# Mutating a minibinder against an Achromobacter phage tail assembly chaperone

The target is a phage tail assembly chaperone from Achromobacter.

Target sequence: MLYSRSTRGFYSPDIHGSEIPADAISITPEQYAALLAEQSDGKEIIPGEDGAPVAVECLPSPHDLACVARAWRDLELVRSDNEIRKHGDQDPAAVATEQEWRAYRVRLRNWPQTAEFPQTKPISPT

Starting binder sequence: MSKREEIREELQDQFEEFMEVLESGDEDAEMRAYIRLRLRLKRFLGSEELEEVLNEFIEFLREYMRR

Predicted structure:
């Protein structure tokens, strides 16, 4: 099995023959199997310093982080609504104060417009 | 297995994990779980389909949390 850094592809002499890129380097069957397992586990295969393939963690982009933070915020708004309802119902399971939950909701709503977004989450009352 | 079936299986696996995390109250674990799910689904989906699937999942969780 061979790996080409220029195409980031794996090649077999039996299958690809003369179409294998000139920069391709040999990898062992054990290396190939390990890389496939890492890729199946969500990692990305990129060329290393010597052109040999290595598995690296996929990192979230700034856009990914913003999308995730917004999803988390949307669920926190639901949770804070439930806590406010408990206070309105005088439910003994209610925690913190209704004012603390209402202030938290304001911070959640404003968070995407702040410099802290998406890295630093608003702190919940509990 | 089709791309759609792979997505369904991934969401089923993630749902149980999400429910445990949400019940724990660990907000950092929630964020990590969301990031992990998003990155896994990006392997199968284009950007528009990814957002559609994740939006449906979030709406499901919101309804579940409302009791």
């Amino acid at each position: 099995m061979l790996y080409s850094r220029s195409t980031r592809g794996f090649y077999s002499p039996d299958i690809h023959g003369s179409e294998i890129p000139a920069d391709a380097i040999s990898i062992t069957p054990e290396q190939y199997a390990a890389l496939l397992a890492e890729q199946s586990d969500g990692k990305e295969i990129i060329p290393g310093e010597d052109g040999a393939p290595v598995a690296v963690e996929c990192l979230p982009s700034p856009h990914d982080l913003a999308c995730v933070a917004r999803a988390w915020r949307d669920l926190e708004l639901v949770r804070s609504d439930n806590e406010i309802r408990k206070h309105g119902d005088q439910d003994p399971a209610a925690v913190a104060t209704e004012q603390e939950w209402r202030a938290y909701r304001v911070r959640l709503r404003n968070w995407p417009q702040t410099a802290e977004f998406p890295q630093t989450k608003p702190i919940s009352p509990t | 297995m089709s791309k759609r079936e792979e997505i369904r299986e991934e969401l089923q696996d993630q749902f149980e994990e999400f429910m445990e995390v949400l019940e724990s109250g660990d907000e950092d674990a929630e964020m990590r779980a969301y990031i992990r799910l998003r990155l896994r689904l990006k392997r199968f989906l284009g950007s528009e389909e990814l957002e559609e699937v994740l939006n449906e999942f979030i709406e499901f969780l919101r309804e579940y949390m409302r009791r």

Every structure and change in binding here is a computer prediction, not an experimental observation.

## D28I and Y34T

Both mutations fall in the binder's second helix. Asp28 forms a salt bridge with the target's Lys121, and Tyr34 rests against target Val68, Trp72 and Leu75.

This variant is predicted to bind much more weakly than the starting design, which remains the baseline. It has no reliable modelled position on the target, so its contacts are unknown. Losing a charge pair and a broad aromatic surface together may be too costly, though the effects cannot be separated.

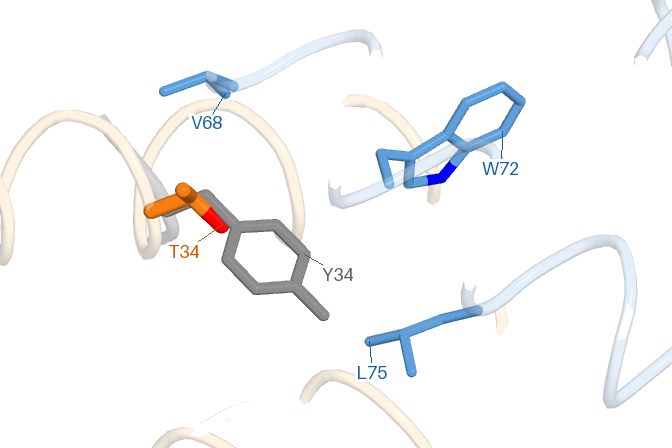
Y34T laid onto the starting pose, with the old side chain gray, the new one orange, and target Val68, Trp72 and Leu75 blue. In every panel, a dashed line is a polar contact in that particular model; the text goes by what most predictions agree on, which may be fewer bonds.

## E30L and R62W

Glu30, in binder helix 2, hydrogen-bonds to target Trp72 but sits near the similarly negative Glu76. Arg62, in helix 3, lies against target Leu75 and Val78.

The pair is predicted to bind more weakly and is dropped. Leu30 finds no lasting partner, and Trp62 keeps only Val78. Added hydrophobicity probably helps little unless it meets the target, though either mutation could be responsible.

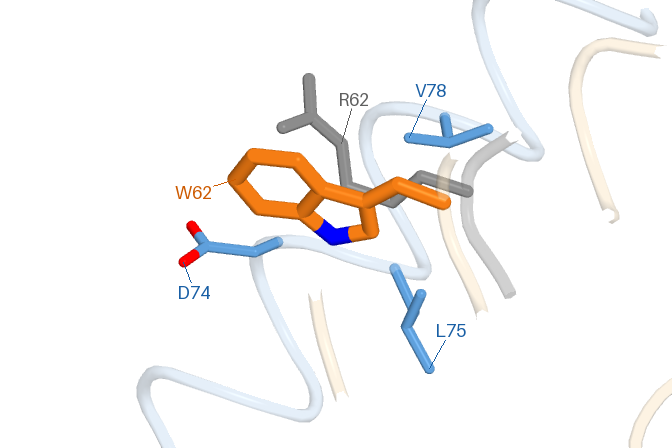
R62W beside target Asp74, Leu75 and Val78.

## E30F

Binder Glu30, with its hydrogen bond to target Trp72 and its proximity to Glu76, now becomes phenylalanine.

The result is predicted to bind more tightly and becomes the baseline. Phe30 packs against target Trp72 and Leu75. The likely gain is a ring that reaches this hydrophobic patch while removing a charge repulsion. That apparently outweighs losses elsewhere: binder Glu27 gives up its hydrogen bond to target Ser124, Met31 leaves Lys121, and Tyr34 leaves Trp72.

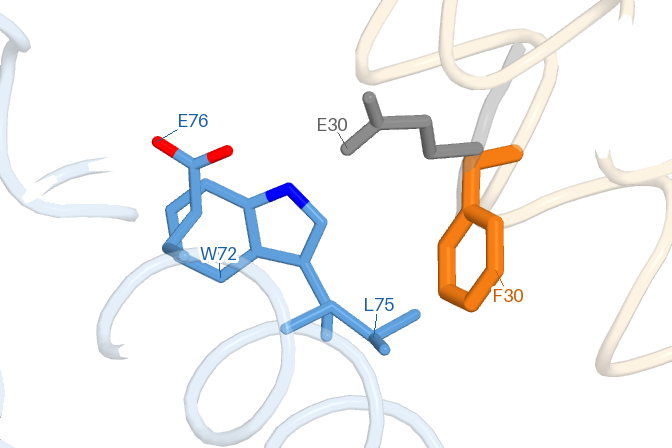
E30F with target Trp72, Leu75 and Glu76.

## M31D

Met31, in binder helix 2, covers target Val68, Ala69 and Trp72. Aspartate is shorter and negatively charged.

Predicted binding is about the same, so the baseline stands. Asp31 keeps Val68 and forms a salt bridge with target Lys121, while binder Asp28 loses its own. Binder Phe30 also reaches target Ala71. The contacts seem to be traded with little net gain.

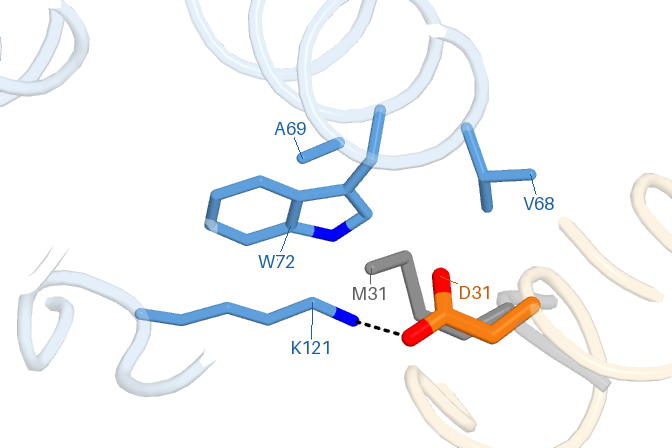
M31D among target Val68, Ala69, Trp72 and Lys121.

## Q14F and I35L

Gln14, in binder helix 1, has no stable contact with the target. Ile35, in helix 2, touches target Pro60, Asp64 and Val68.

With both mutations, the binder is predicted to bind more tightly, and they join E30F in the baseline. Phe14 still has no target partner, and Leu35 keeps Pro60 and Val68. Target Leu75 now meets binder Phe18 in place of Leu22 and Ile58. The helices may settle differently, but the contacts do not clearly explain the gain or show which mutation supplies it.

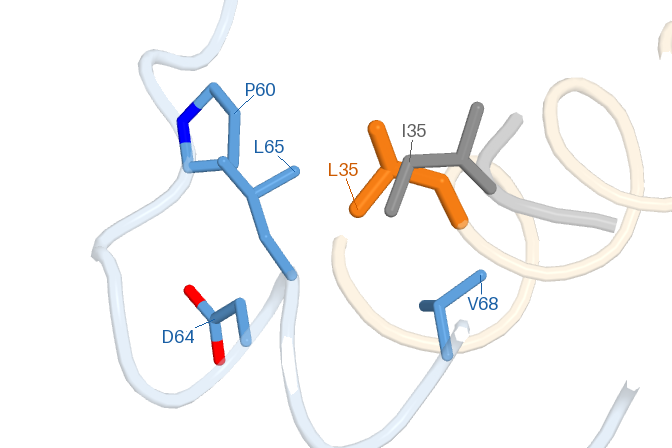
I35L near target Pro60, Asp64, Leu65 and Val68.

## R36K

Arg36, in binder helix 2, only grazes target Asp41 and Gly42. Lysine preserves its positive charge.

The variant is predicted to bind about as tightly as the baseline and is not kept. Lys36 makes no persistent contact, suggesting that the arginine's light touch contributes little.

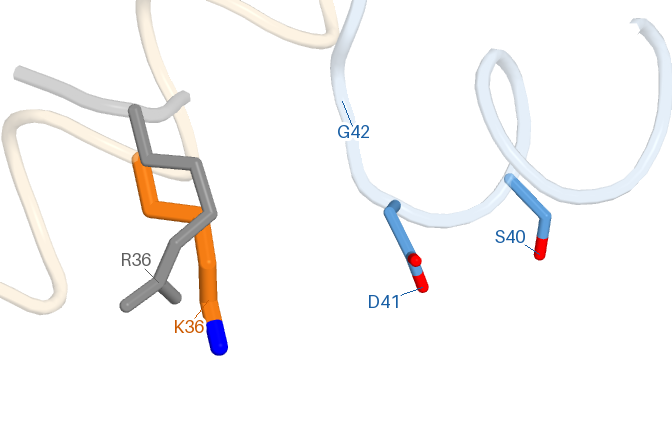
R36K near target Ser40, Asp41 and Gly42.

## D13K and R36K

The same swap at Arg36, beside target Asp41 and Gly42, now accompanies a charge reversal at Asp13, a binder helix 1 residue with no regular target partner.

Predicted binding holds level, and neither mutation is retained. Lys13 stays unengaged, Lys36 brushes Asp41, and binder Arg40 gains a hydrogen bond to the Asp41 backbone. Such a bond may add little because water competes for the same groups.

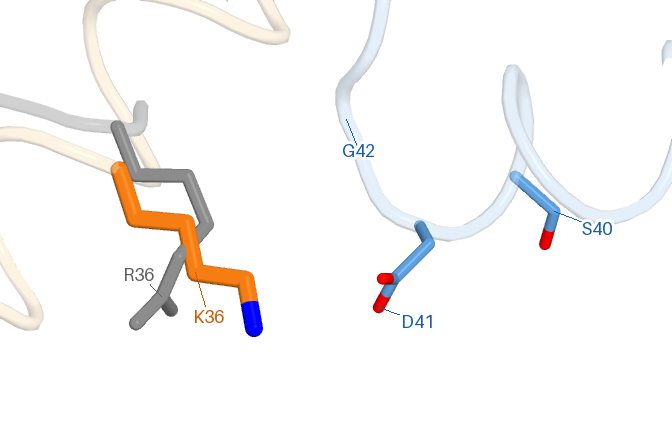
R36K in the double mutant, with target Ser40, Asp41 and Gly42.

## R62I

Binder Arg62, which leans on target Leu75 and Val78, becomes a shorter, branched isoleucine.

The prediction is essentially unchanged, and arginine stays. Ile62 touches only Val78, so neither the positive charge nor the reach to Leu75 appears essential here.

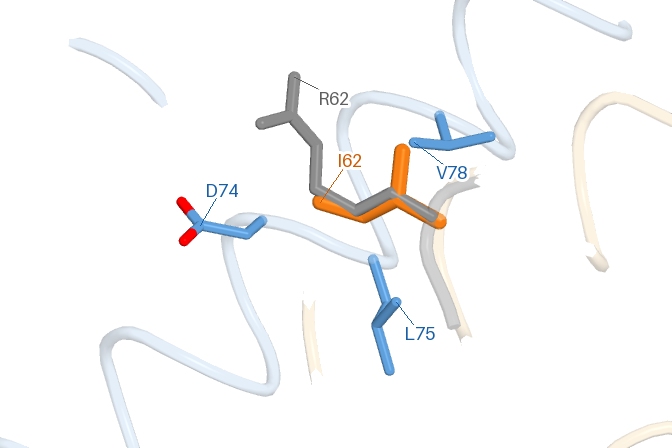
R62I beside target Asp74, Leu75 and Val78.

## E27K

Glu27, in binder helix 2, contacts target Trp72 and Lys121 and lies near the negative Glu76. Lysine reverses its charge.

No real change in binding is predicted, and the baseline holds. Lys27 loses the packing and ends up near the target's positive Arg79, apparently exchanging one repulsion for another.

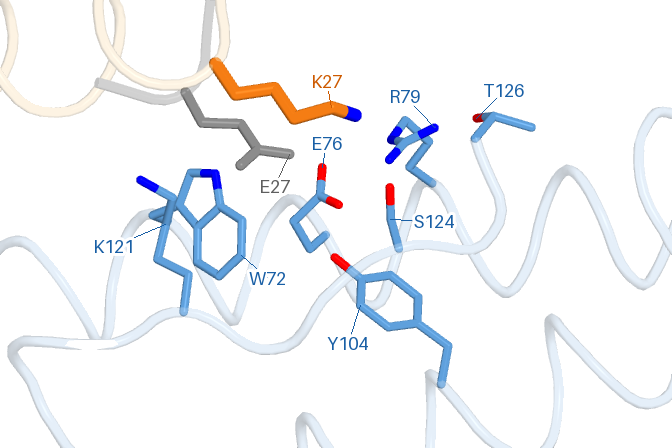
E27K with target Trp72, Glu76, Arg79, Tyr104, Lys121, Ser124 and Thr126.

## R36H

Histidine replaces binder Arg36, which skims target Asp41 and Gly42.

This variant is predicted to bind much like the baseline and is set aside. His36 has no consistent contact, further suggesting that this position matters little to the interface.

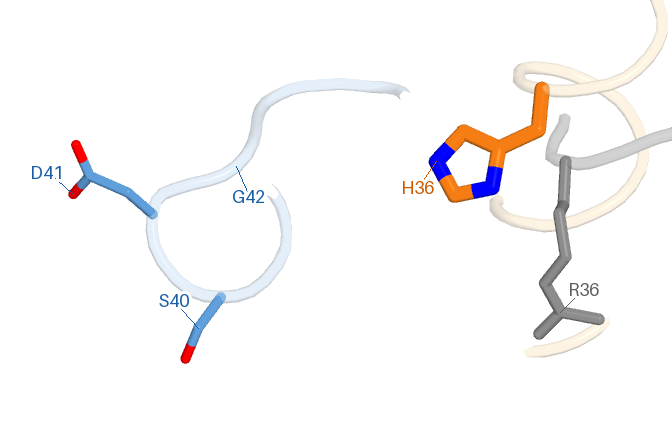
R36H near target Ser40, Asp41 and Gly42.

## D13K and R43Q

Binder Asp13 has no steady partner on the target, while Arg43, in helix 2, just reaches target Gln39.

Together the mutations leave predicted binding where it was, and neither is carried forward. Lys13 grazes target Ser40, and Gln43 settles against target Glu44. These peripheral contacts seem worth about as much as what they replace.

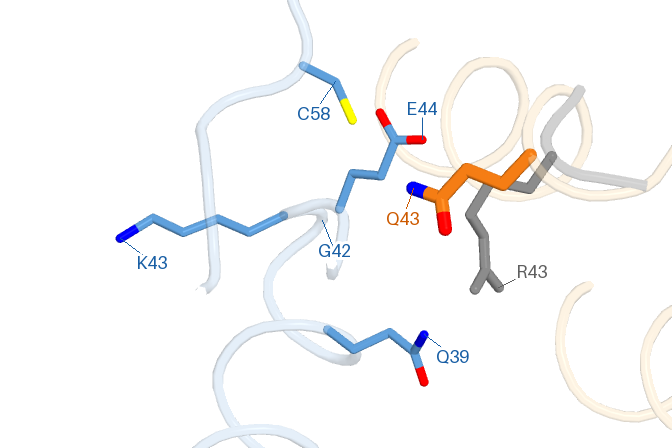
R43Q with target Gln39, Gly42, Lys43, Glu44 and Cys58.

## M31I

Binder Met31, which lies across target Val68, Ala69 and Trp72, becomes isoleucine, also hydrophobic but shorter and branched.

The variant is predicted to bind about as well as the baseline, so methionine stays. Ile31 keeps Val68 and Trp72 but no longer reaches Ala69, a contact that appears to count for little.

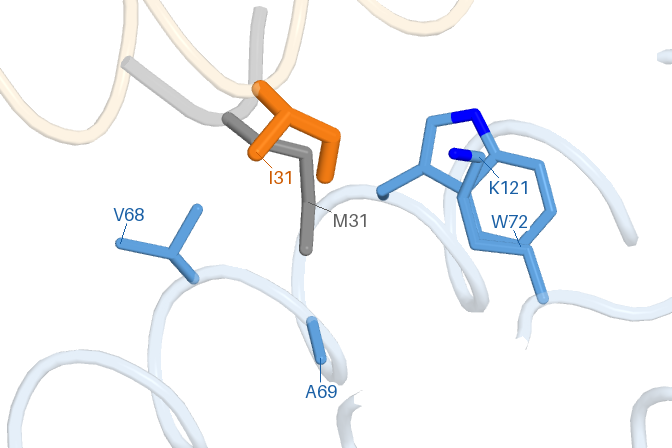
M31I among target Val68, Ala69, Trp72 and Lys121.

## R43K

Binder Arg43, in faint contact with target Gln39, becomes lysine and stays positive.

Computed binding is comparable, so the baseline is unchanged. The new lysine brushes the target's Gln39, Gly42, Lys43 and Glu44, probably too lightly to matter.

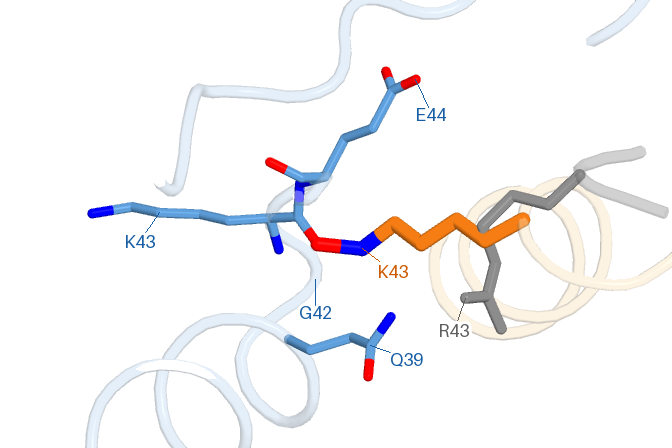
Binder mutation R43K with target Gln39, Gly42, Lys43 and Glu44.

## I58L and L61M

In binder helix 3, Ile58 sits against target Ala71 and Leu61 against target Leu75. Both replacements are hydrophobic.

The pair is predicted to bind about equally well and is not adopted. Leu58 extends across target Ala71, Asp74 and Leu75, while Met61 keeps Leu75. Touching more residues does not necessarily mean fitting them better.

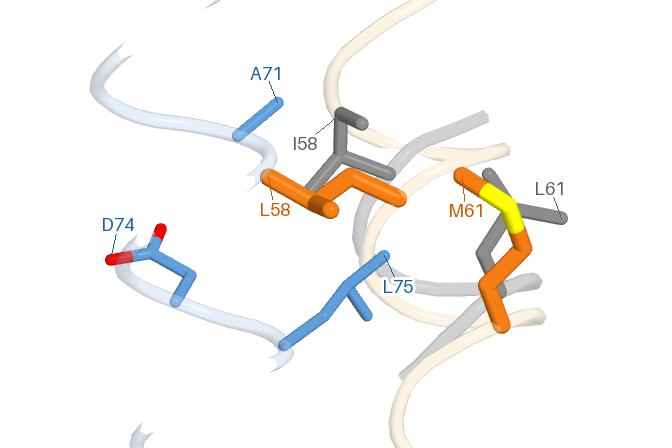
I58L and L61M with target Ala71, Asp74 and Leu75.

## E51S

Glu51, in binder helix 3, makes glancing contact with target His63 and Cys67. Serine is smaller and neutral.

Binding is predicted to stay about the same, and glutamate remains. Ser51 loses touch with the target, which suggests those contacts are dispensable.

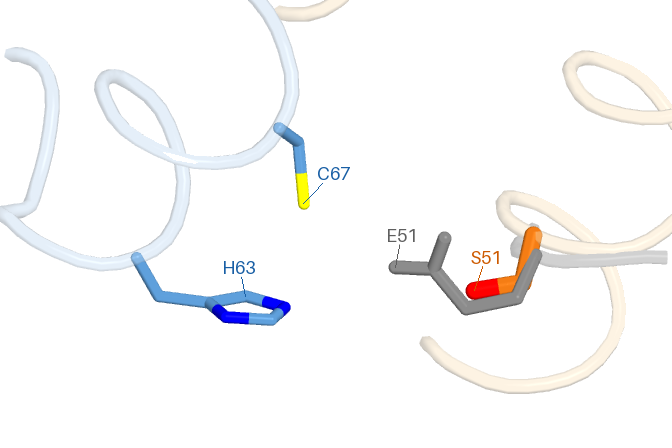
E51S near target His63 and Cys67.

## S47P

Ser47, at the beginning of binder helix 3, has no sustained target contact and becomes proline.

The mutation is neutral for predicted binding and is left behind. Pro47 does not engage the target either. Proline often disrupts the middle of a helix but is tolerated in the first turn, which may explain the lack of a penalty.

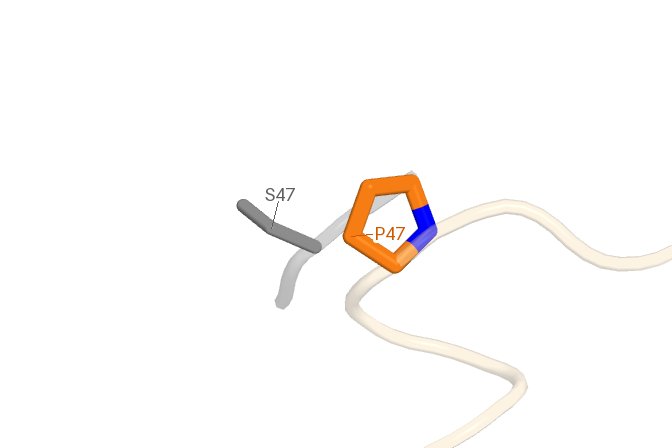
S47P, with no target residue close enough to draw.

## L39Q

Leu39, in binder helix 2, nestles against target Cys58 and Pro60. Glutamine puts a polar amide there.

Predicted binding is similar, so leucine stays. The binder's new Gln39 hydrogen-bonds to target Asp64 instead, and binder Arg38 stops packing against that aspartate. Binder Glu51 also gains a hydrogen bond to target His63. The new polar contacts may roughly repay the lost packing.

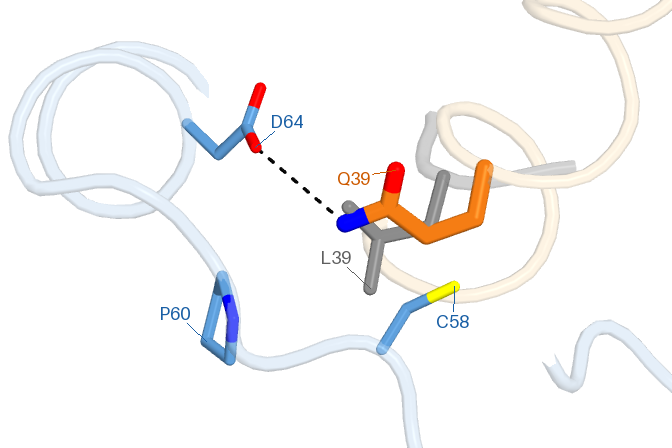
L39Q with target Cys58, Pro60 and Asp64.

## K42G

Lys42, in binder helix 2, lies against target Asp64 and forms a salt bridge with it. Glycine removes the side chain entirely.

The variant is predicted to bind about as tightly as the baseline, which is retained. Binder Gly42 has no stable contact, and binder Leu39 slips off target Pro60. The salt bridge may be expendable because binder Arg38 also pairs with Asp64.

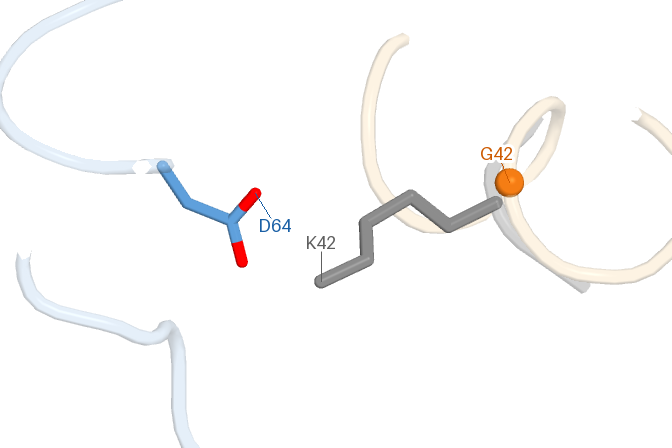
K42G beside target Asp64.

## R43Q and M65V

Binder Arg43 lightly touches target Gln39. Met65, near the end of helix 3, spans target Leu75, Val78 and Arg79 and makes a backbone hydrogen bond to Asn82.

This combination is predicted to bind more weakly and is discarded. Gln43 meets target Glu44 and hydrogen-bonds to the backbone of target Lys43. Val65 keeps Val78 and the Asn82 bond but loses Leu75 and Arg79, and binder Phe18 also leaves Leu75. Since R43Q is tolerated alongside D13K, valine's shorter reach is a plausible cause, although M65V is never tested alone.

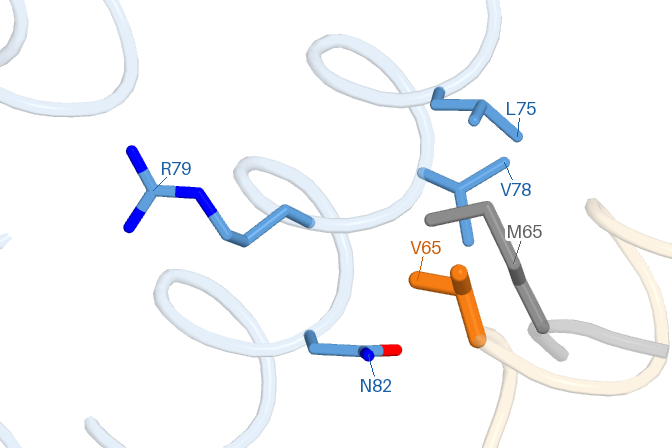
M65V with target Leu75, Val78, Arg79 and Asn82.

## The final design

The best design carries Q14F, E30F and I35L. It is predicted to bind much more tightly than the starting binder, with a confidently modelled interface.

Final binder sequence: MSKREEIREELQDFFEEFMEVLESGDEDAFMRAYLRLRLRLKRFLGSEELEEVLNEFIEFLREYMRR

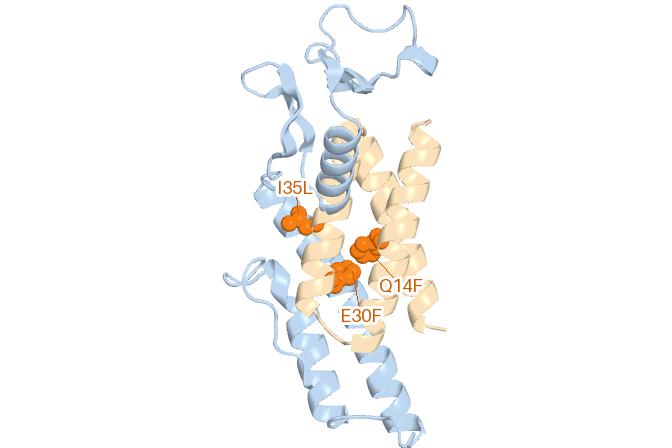
The final complex, with the target pale blue, the binder pale orange and the mutated side chains as orange spheres.

## What this target wants from a binder

The predictions favor hydrophobic coverage of the target helix bearing Val68, Ala71, Trp72, Leu75 and Val78. The clearest preference is at binder position 30, where an aromatic ring against target Trp72 and Leu75 outperforms an acid beside Glu76. Binder Met31, Tyr34 and Leu35 cover target Val68, and Ile58 meets Ala71. Binder Phe18, Leu61, Arg62 and Met65 gather around target Leu75. Phe14 and Leu35 are favored as a pair.

Salt bridges flank this core, from binder Asp28 to target Lys121 and from binder Arg38 and Lys42 to target Asp64, although Lys42 appears dispensable. The mutations tried at binder positions 13, 27, 36, 47 and 51 offer no predicted gain, and even positions 31 and 39 tolerate polar residues that find new partners.

The predictions argue against replacing Asp28 and Tyr34 together with isoleucine and threonine, pairing Leu30 with Trp62, or shortening Met65 to valine alongside R43Q. They favor keeping side chains that reach the hydrophobic surface around target Trp72 and Leu75.